Researcher: The target is heat shock protein Hsp20 from Lewinellaceae: MRHHKHRGEGRHHRGPGRRHRGHGRPPHGPRRPKHNVPVNILETETGFEARVFCIGFTKENVKINIVDDMLYISGTRTPVDEYPDFLLQEYPIKSFERWFQLSEKVDQQAVTAAFEDGVLVITAPKVAGAVRPEREITIE

The starting nanobody, numbered sequentially along its chain, is: QVQLVESGGGLVQAEGSLRLSCLVSGDVKELFIMGWYRQAPGKQREFVARISLLGTIEYADSVRGRFTISKDNSKKTLYLQMGSLQPEDTAVYYCRLYDGRTYWGQGTQVTVSS

This is the structural model for those sequences.
């Protein structure tokens, strides 16, 4: 029965060939704040992969934790005394936090992460796996 | 050495309100993820609400719209404002802190009479 009110609801299937949405769908929740970095998640045969696009963060100021069945991803900006006067700034210099409910198919004890070129890559393998809901993930 | 102490429980009539507090004491680096859980007699402890370091909040469906979680980092205190209380909300309420390990409070009894 776990549900965040803003979870997507079932989608009514329309005929083949072309998607016709005869009415606007109501918003399902607030838009992602611009400072909360974007994330791409895919499912494979063997698991799930999340890519967190967090350029400007280092491995030392990003954390990944599993609490209950929630994956918490957070990043803290390194403090600086003064930022430049930008002529244009589209990427906020702010901390971020994202969280996701883990599928029961995920082996939570086998979740790993690596940080490469400003992208945090989280791998969550599928299995009958049993772990339990309190773990901080080491970032490689 | 880290202790969580809940307060604010008691007996209240249906449709009433209570405010729970959870004071964190001891050597804790930060209030990373805090939450409220409850356990009714004969039932398993269940999630009620949680709040993350950056203020992201999650509620169980059964309390959404009636309960409000909040915290005051300077006072190291977690709160739960409970409104529109019903007899099924009767339980012992526990505070939880996660900061790399989990700490639990001793619980405070909430009893909602019809």
């Amino acid at each position: 029965m776990r549900h965040h009110k803003h979870r997507g609801e079932g989608r009514h299937h329309r005929g083949p060939g072309r998607r016709h949405r005869g009415h606007g769908r109501p918003p399902h929740g607030p838009r992602r704040p611009k400072h909360n970095v974007p994330v791409n998640i895919l499912e494979t045969e063997t698991g799930f992969e999340a890519r967190v696009f967090c350029i400007g963060f280092t491995k030392e100021n990003v954390k990944i934790n599993i609490v209950d069945d929630m994956l918490y991803i957070s990043g803290t900006r390194t403090p600086v005394d003064e930022y430049p006067d930008f002529l244009l700034q589209e990427y906020p210099i702010k901390s971020f936090e994202r969280w996701f409910q883990l599928s029961e198919k995920v082996d939570q004890q086998a979740v790993t992460a690596a940080f490469e070129d400003g992208v945090l890559v989280i791998t969550a393998p599928k299995v009958a796996g049993a772990v339990r809901p309190e773990r901080e993930i080491t970032i490689e | 050495q880290v202790q969580l102490v809940e307060s604010g429980g008691g007996l209240v009539q249906a449709e009433g309100s209570l405010r729970l507090s959870c004071l964190v004491s001891g050597d804790v680096k930060e209030l990373f993820i805090m939450g409220w859980y409850r356990q009714a007699p004969g039932k398993q402890r269940e999630f009620v609400a949680r709040i993350s370091l950056l203020g992201t909040i999650e509620y169980a469906d059964s309390v959404r719209g009636r309960f409000t979680i909040s915290k005051d980092n300077s006072k190291k205190t977690l709160y739960l404002q409970m409104g529109s209380l019903q007899p099924e909300d009767t339980a012992v309420y526990y505070c939880r802190l996660y900061d790399g390990r989990t700490y639990w409070g001793q619980g405070t009894q909430v009893t909602v009479s019809s």

Modeller: Every structure and effect here comes from computational prediction rather than measurement.

Researcher: How would Y59S/Y98R change the interaction with the target?

Modeller: It is predicted to weaken it greatly. In CDR3, binder Y98 hydrogen-bonds to target N65 and the E136 backbone, and lies against N65, V67 and E134. Y59, in CDR2, makes no stable contact. The variant has no reliable pose, and this pair alone cannot tell us which mutation is responsible.

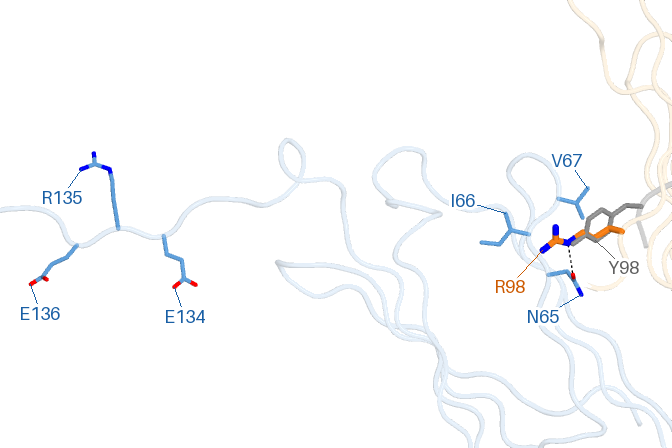
Y98R near target N65, V67, E134 and E136, with the old side chain gray, the new one orange and target residues blue. Each close-up shows one of several predicted models, with close polar atoms joined by dashes; the text follows the consensus of the predictions, so the two can differ.

Researcher: Compare F32Y/Y98W with the reference, still the starting design: which binds more tightly?

Modeller: Neither; the predictions look equivalent. In CDR1, binder F32 only grazes the target, whereas Y32 hydrogen-bonds to target S74 and meets K63, N65 and Y72. Binder W98 keeps only the contact with target V67. Gains and losses may cancel, so the reference stays.

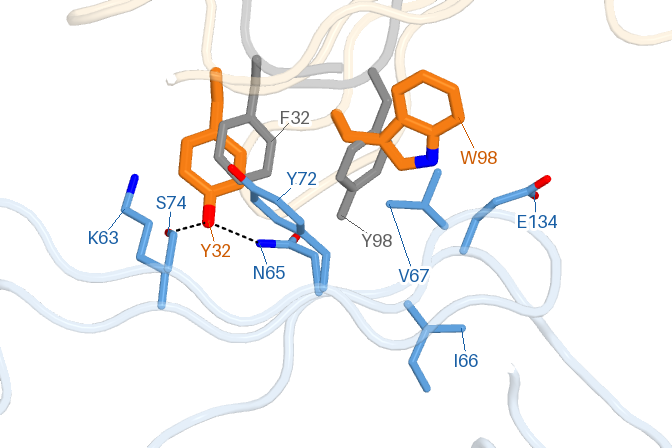
F32Y/Y98W among target K63, N65, V67, Y72 and S74.

Researcher: With L31H, does the binder become less sticky toward the target?

Modeller: Yes, it is predicted to be less sticky. Binder L31, in CDR1, has no consistent target contact, and the variant cannot be placed with confidence, so the contacts leave the decline unexplained.

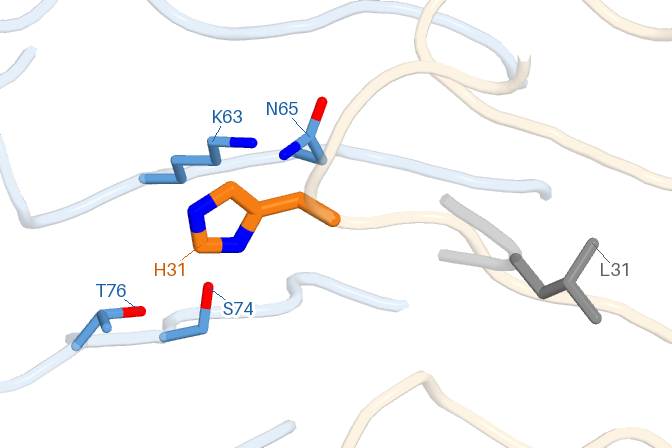
L31H laid onto the reference pose, near target K63, N65, S74 and T76.

Researcher: Is Y98F something I'd regret ordering?

Modeller: Probably; predicted binding gets worse. Binder F98 still rests against target N65 and V67, but loses tyrosine's hydrogen bonds and the E134 contact. A phenyl ring may be a poor fit here without polar contacts to compensate for its bulk.

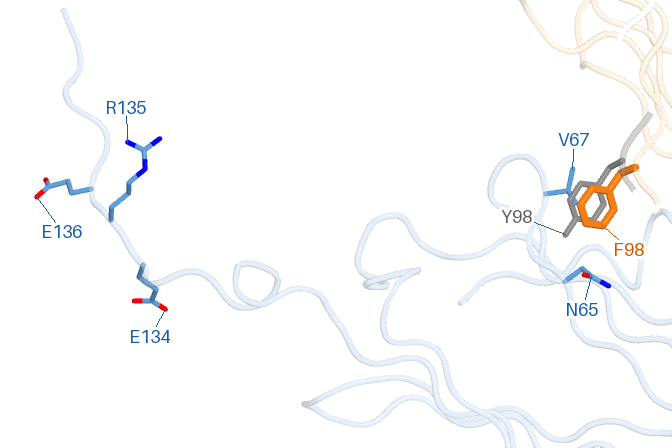
Y98F beside target N65, V67, E134 and E136.

Researcher: Is T56S expected to be affinity-enhancing or affinity-reducing?

Modeller: It is expected to be neither. In CDR2, binder T56 hydrogen-bonds to target E97 and leans on W99. Serine retains the hydroxyl and both interactions, and adds a backbone hydrogen bond to E97. Threonine's methyl seems dispensable, but the reference is unchanged.

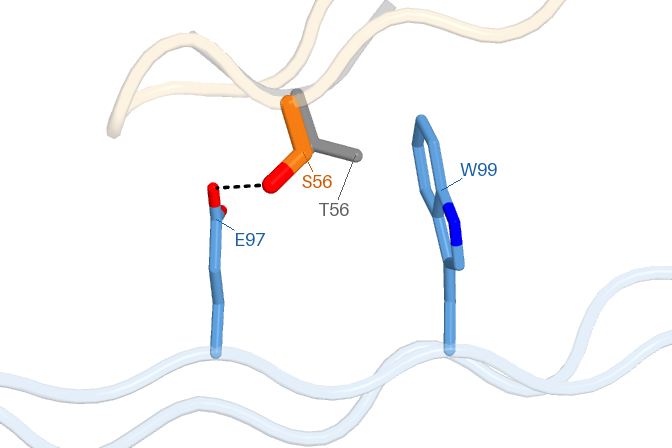
T56S beside target E97 and W99.

Researcher: What would Y59S alone do to the interaction?

Modeller: It likely wouldn't change it, by the prediction. Neither residue at binder position 59 holds a target contact. That points to Y98R as the main problem in the earlier pair, perhaps because a long, charged side chain sits badly against target V67.

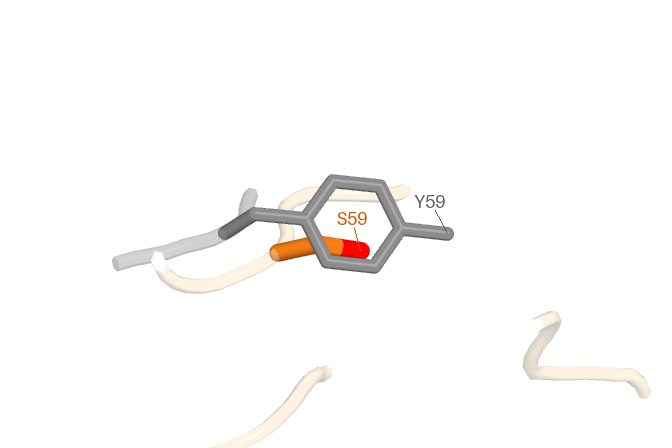
Y59S, with no target residue close enough to be drawn.

Researcher: Which binds more tightly, Y98V or the reference?

Modeller: The Y98V variant is predicted to, and becomes the reference. Valine gives up tyrosine's hydrogen bonds and touches only target V67. Meanwhile, binder I33 gains contacts with target N65 and V67, and the binder L53 backbone hydrogen-bonds to target E97. A compact hydrophobic residue may let the neighbouring loops settle closer to the target's strands.

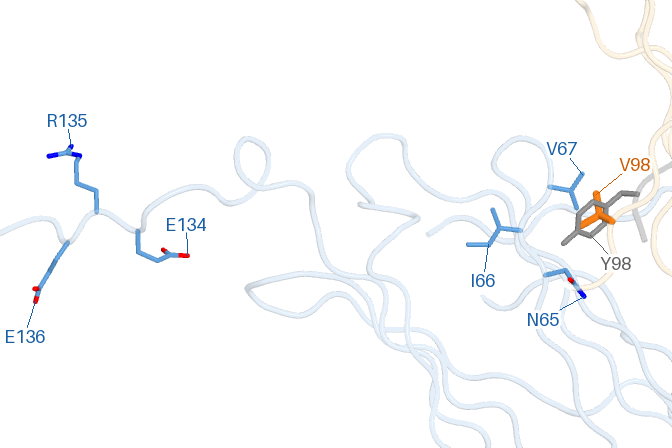
Y98V beside target N65, V67, E134 and E136.

Researcher: Does L54D make this new reference less sticky?

Modeller: Yes, far less sticky in the prediction. Binder L54, in CDR2, nestles against target S95, F96 and E97, while the aspartate variant has no dependable pose. Aspartate probably sacrifices nonpolar packing and brings a negative charge too near target E97.

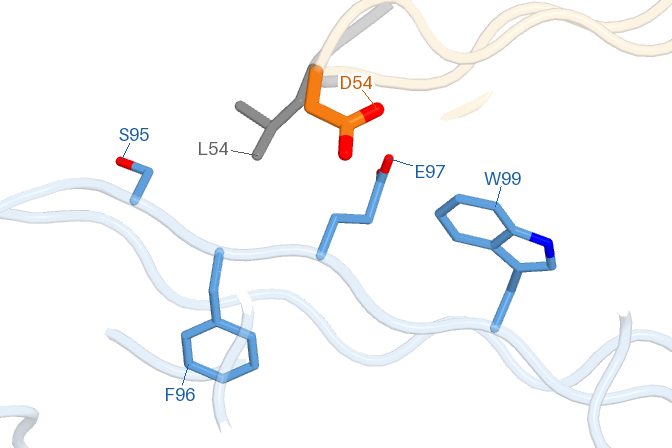
L54D laid onto the reference pose, beside target S95, F96, E97 and W99.

Researcher: Would I regret ordering D99T/G100A?

Modeller: Probably; modelled binding gets worse. In CDR3, binder D99 forms a salt bridge with target K63, and the G100 backbone hydrogen-bonds to target N65. In the variant, the salt bridge disappears, T99 supplies the backbone bond, and A100 just brushes target E136. Either the lost charge or the lost glycine flexibility could matter.

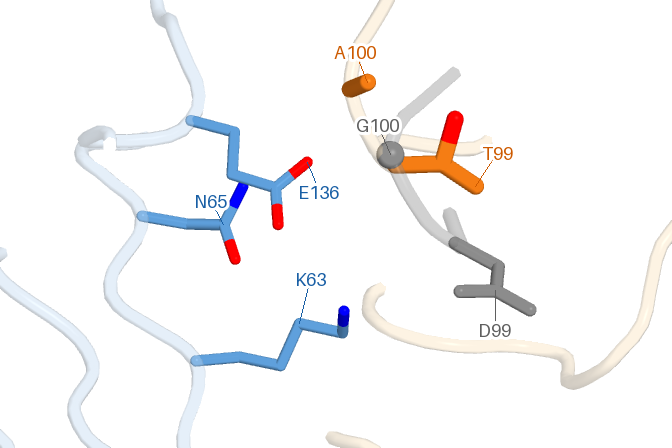
D99T/G100A near target K63, N65 and E136.

Researcher: Should T56L/D99N enhance or reduce affinity?

Modeller: It is expected to reduce it. Binder L56 still meets target W99 but has no hydroxyl for E97. Neutral N99 on the binder only skims target K63 and N65. Both variants lacking binder D99 fare worse, which suggests its salt bridge helps, though neither isolates it.

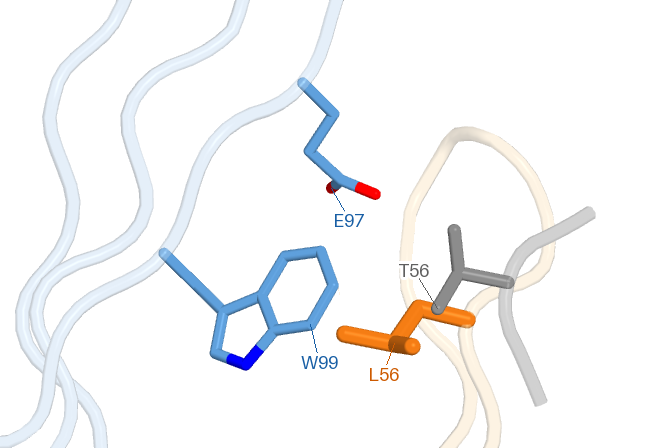
The T56L mutation beside target E97 and W99.

Researcher: How would R96H affect the interaction?

Modeller: It is predicted to weaken it. Binder R96, in CDR3, forms a salt bridge with target D68, whereas histidine rests against target E134 instead. Shorter and mostly uncharged, it probably cannot replace arginine at that acidic loop residue.

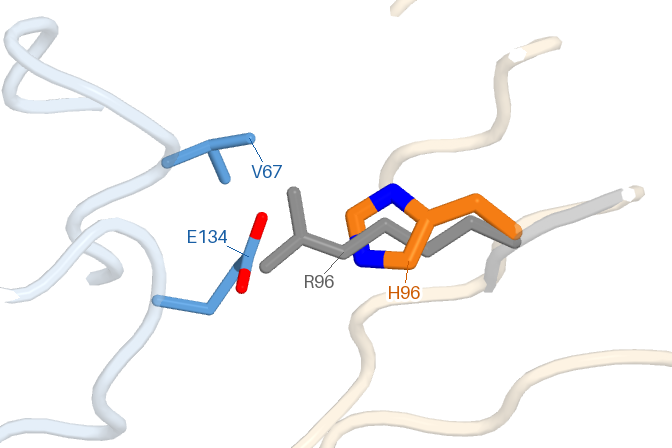
R96H near target V67 and E134, with the old binder laid onto the new pose.

Researcher: Between L54M and the reference, which binds more tightly?

Modeller: Neither; they are modelled as equivalent, so leucine stays. Binder M54 covers the same target S95, F96 and E97. Together with the aspartate result, this suggests the site wants a sizeable nonpolar side chain but tolerates different shapes.

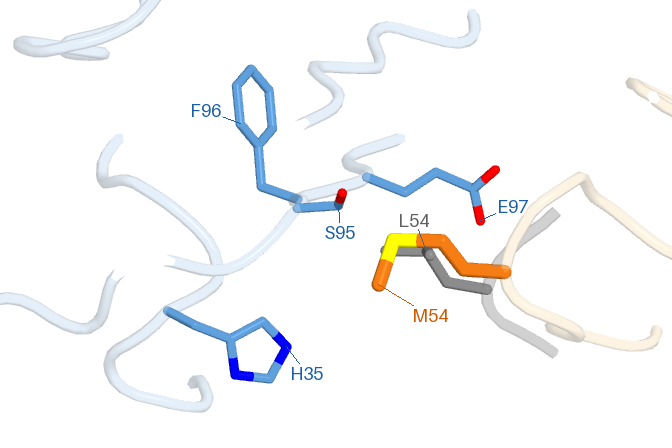
L54M beside target H35, S95, F96 and E97.

Researcher: Is the binder less sticky with L53F?

Modeller: No, it is predicted to be stickier, and L53F joins Y98V in the reference. Binder L53, in CDR2, contributes only its backbone hydrogen bond to target E97. Phenylalanine keeps that and reaches target S74 and S95. Its broad ring plausibly covers surface that these small residues leave open.

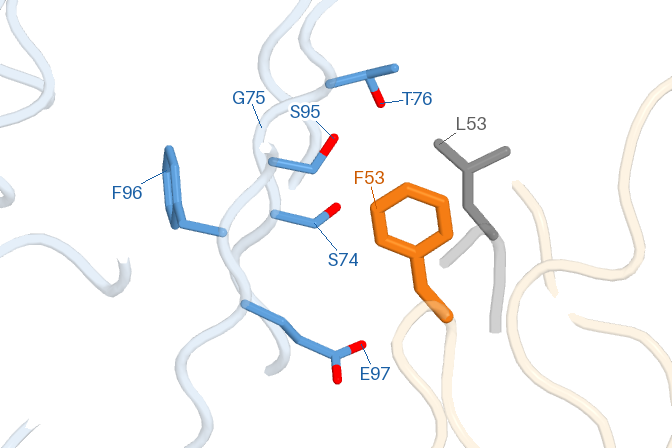
L53F among target S74, T76, S95 and E97.

Researcher: Is L31H/G55D an order I'd regret?

Modeller: No, predicted binding improves, and both mutations enter the reference. Where leucine had no lasting contact, binder H31 lies against target K63, S74, G75 and T76, hydrogen-bonding to S74 and, through its backbone, to N65. Binder E30 and F53 also gain target T76, although F53 leaves S95. In CDR2, binder G55 grazes target E97, while D55 has no regular partner.

Researcher: How does that square with the earlier L31H variant?

Modeller: Histidine's polar ring seems suited to this polar patch, but it fares worse in the starting design. Its effect may depend on G55D, Y98V or L53F, so neither new mutation can take the credit alone.

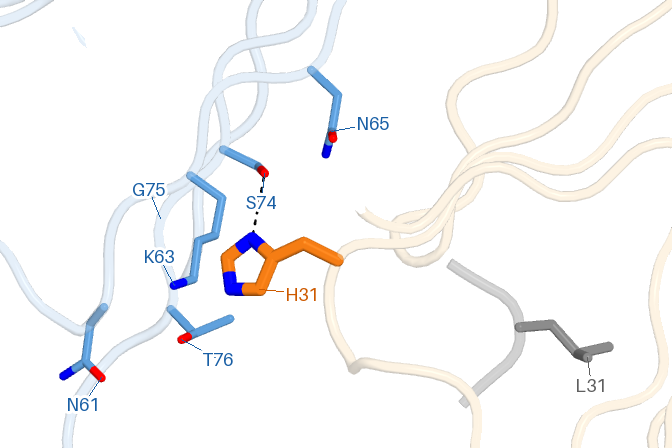
L31H near target K63, N65, S74, G75 and T76, with the old binder laid onto the new pose.

Researcher: Is S52N expected to raise or lower affinity?

Modeller: It is expected to lower it. Both serine and asparagine at this CDR2 position hydrogen-bond to target E97, but in the variant binder L54 loses target F96. The larger amide may nudge the loop out of place.

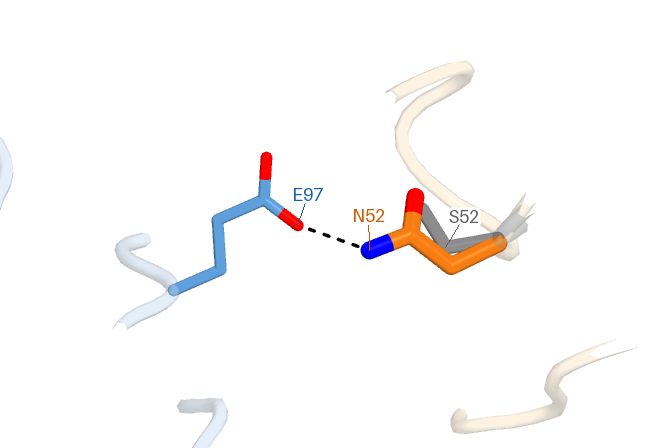
S52N beside target E97, with the old binder laid onto the new pose.

Researcher: How would V98F change the interaction?

Modeller: It would weaken it, according to the prediction. Binder F98 adds target N65 to valine's V67 contact, and binder I33 and R50 gain target W99. However, binder H31 loses its backbone bond to N65, and R50 loses its salt bridge to target D68 and its contact with Y72. The ring may shift the binder at the expense of more valuable interactions.

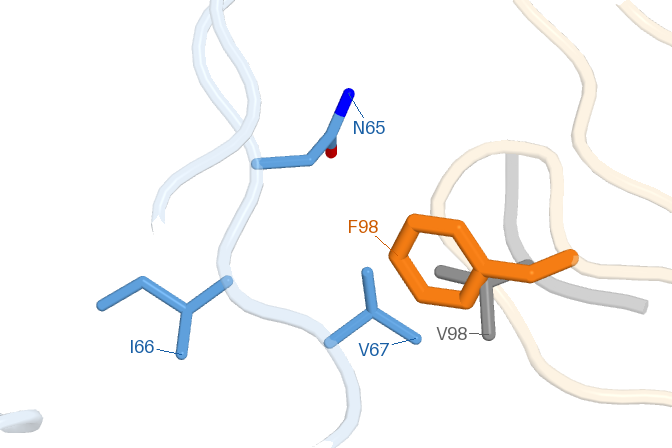
V98F beside target N65, I66 and V67.

Researcher: Compare E58R with the reference: which holds the target more tightly?

Modeller: Neither; predicted binding is about the same, so glutamate stays. Binder E58, in CDR2, hydrogen-bonds to target Y72, whereas arginine only brushes target M70. Tolerating both a lost bond and a reversed charge suggests this position contributes little.

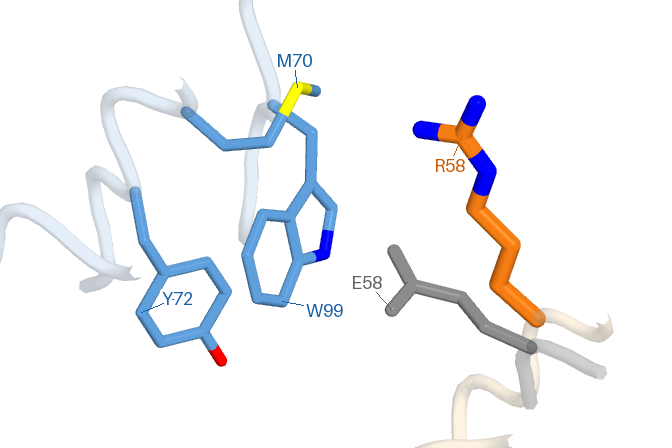
E58R near target M70, Y72 and W99.

Researcher: Which design comes out best overall?

Modeller: The one carrying L31H/L53F/G55D/Y98V. It is predicted to bind far better than the start, with moderate confidence in its modelled interface.

Its sequence is: QVQLVESGGGLVQAEGSLRLSCLVSGDVKEHFIMGWYRQAPGKQREFVARISFLDTIEYADSVRGRFTISKDNSKKTLYLQMGSLQPEDTAVYYCRLVDGRTYWGQGTQVTVSS

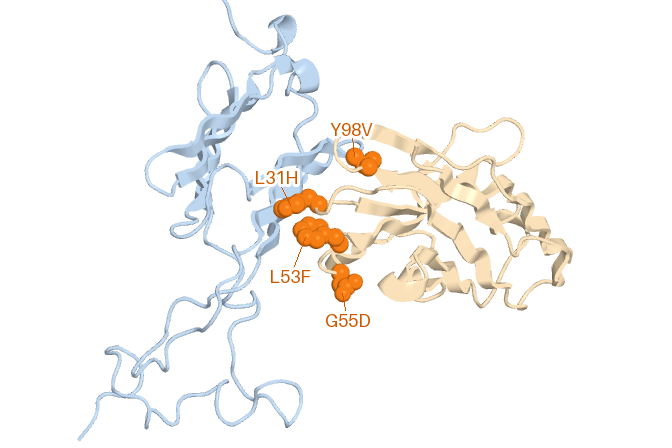
The final complex, with the target pale blue, the binder pale orange and side chains that differ from the start as orange spheres.

Researcher: What does this target want from a binder?

Modeller: The predictions favor compact hydrophobic packing surrounded by polar anchors. Binder V98 sits on target V67, with I33 covering N65, V67 and Y72. Target D68 takes salt bridges from binder R50 and R96 and a hydrogen bond from framework Y37, though of these only R96 is probed by mutation.

Around target E97, they favor small hydroxyl residues, serine at binder position 52 and threonine or serine at 56, with leucine or methionine at 54 against target F96. Near target S74 and T76, they favor an aromatic ring at binder position 53, and histidine at 31 in the company of the other retained mutations. Binder positions 58 and 59 look tolerant.

The predictions argue against aspartate at binder position 54, asparagine at 52, histidine at 96, and phenylalanine or probably arginine at 98. More tentatively, they favor leaving binder D99 and G100 in place.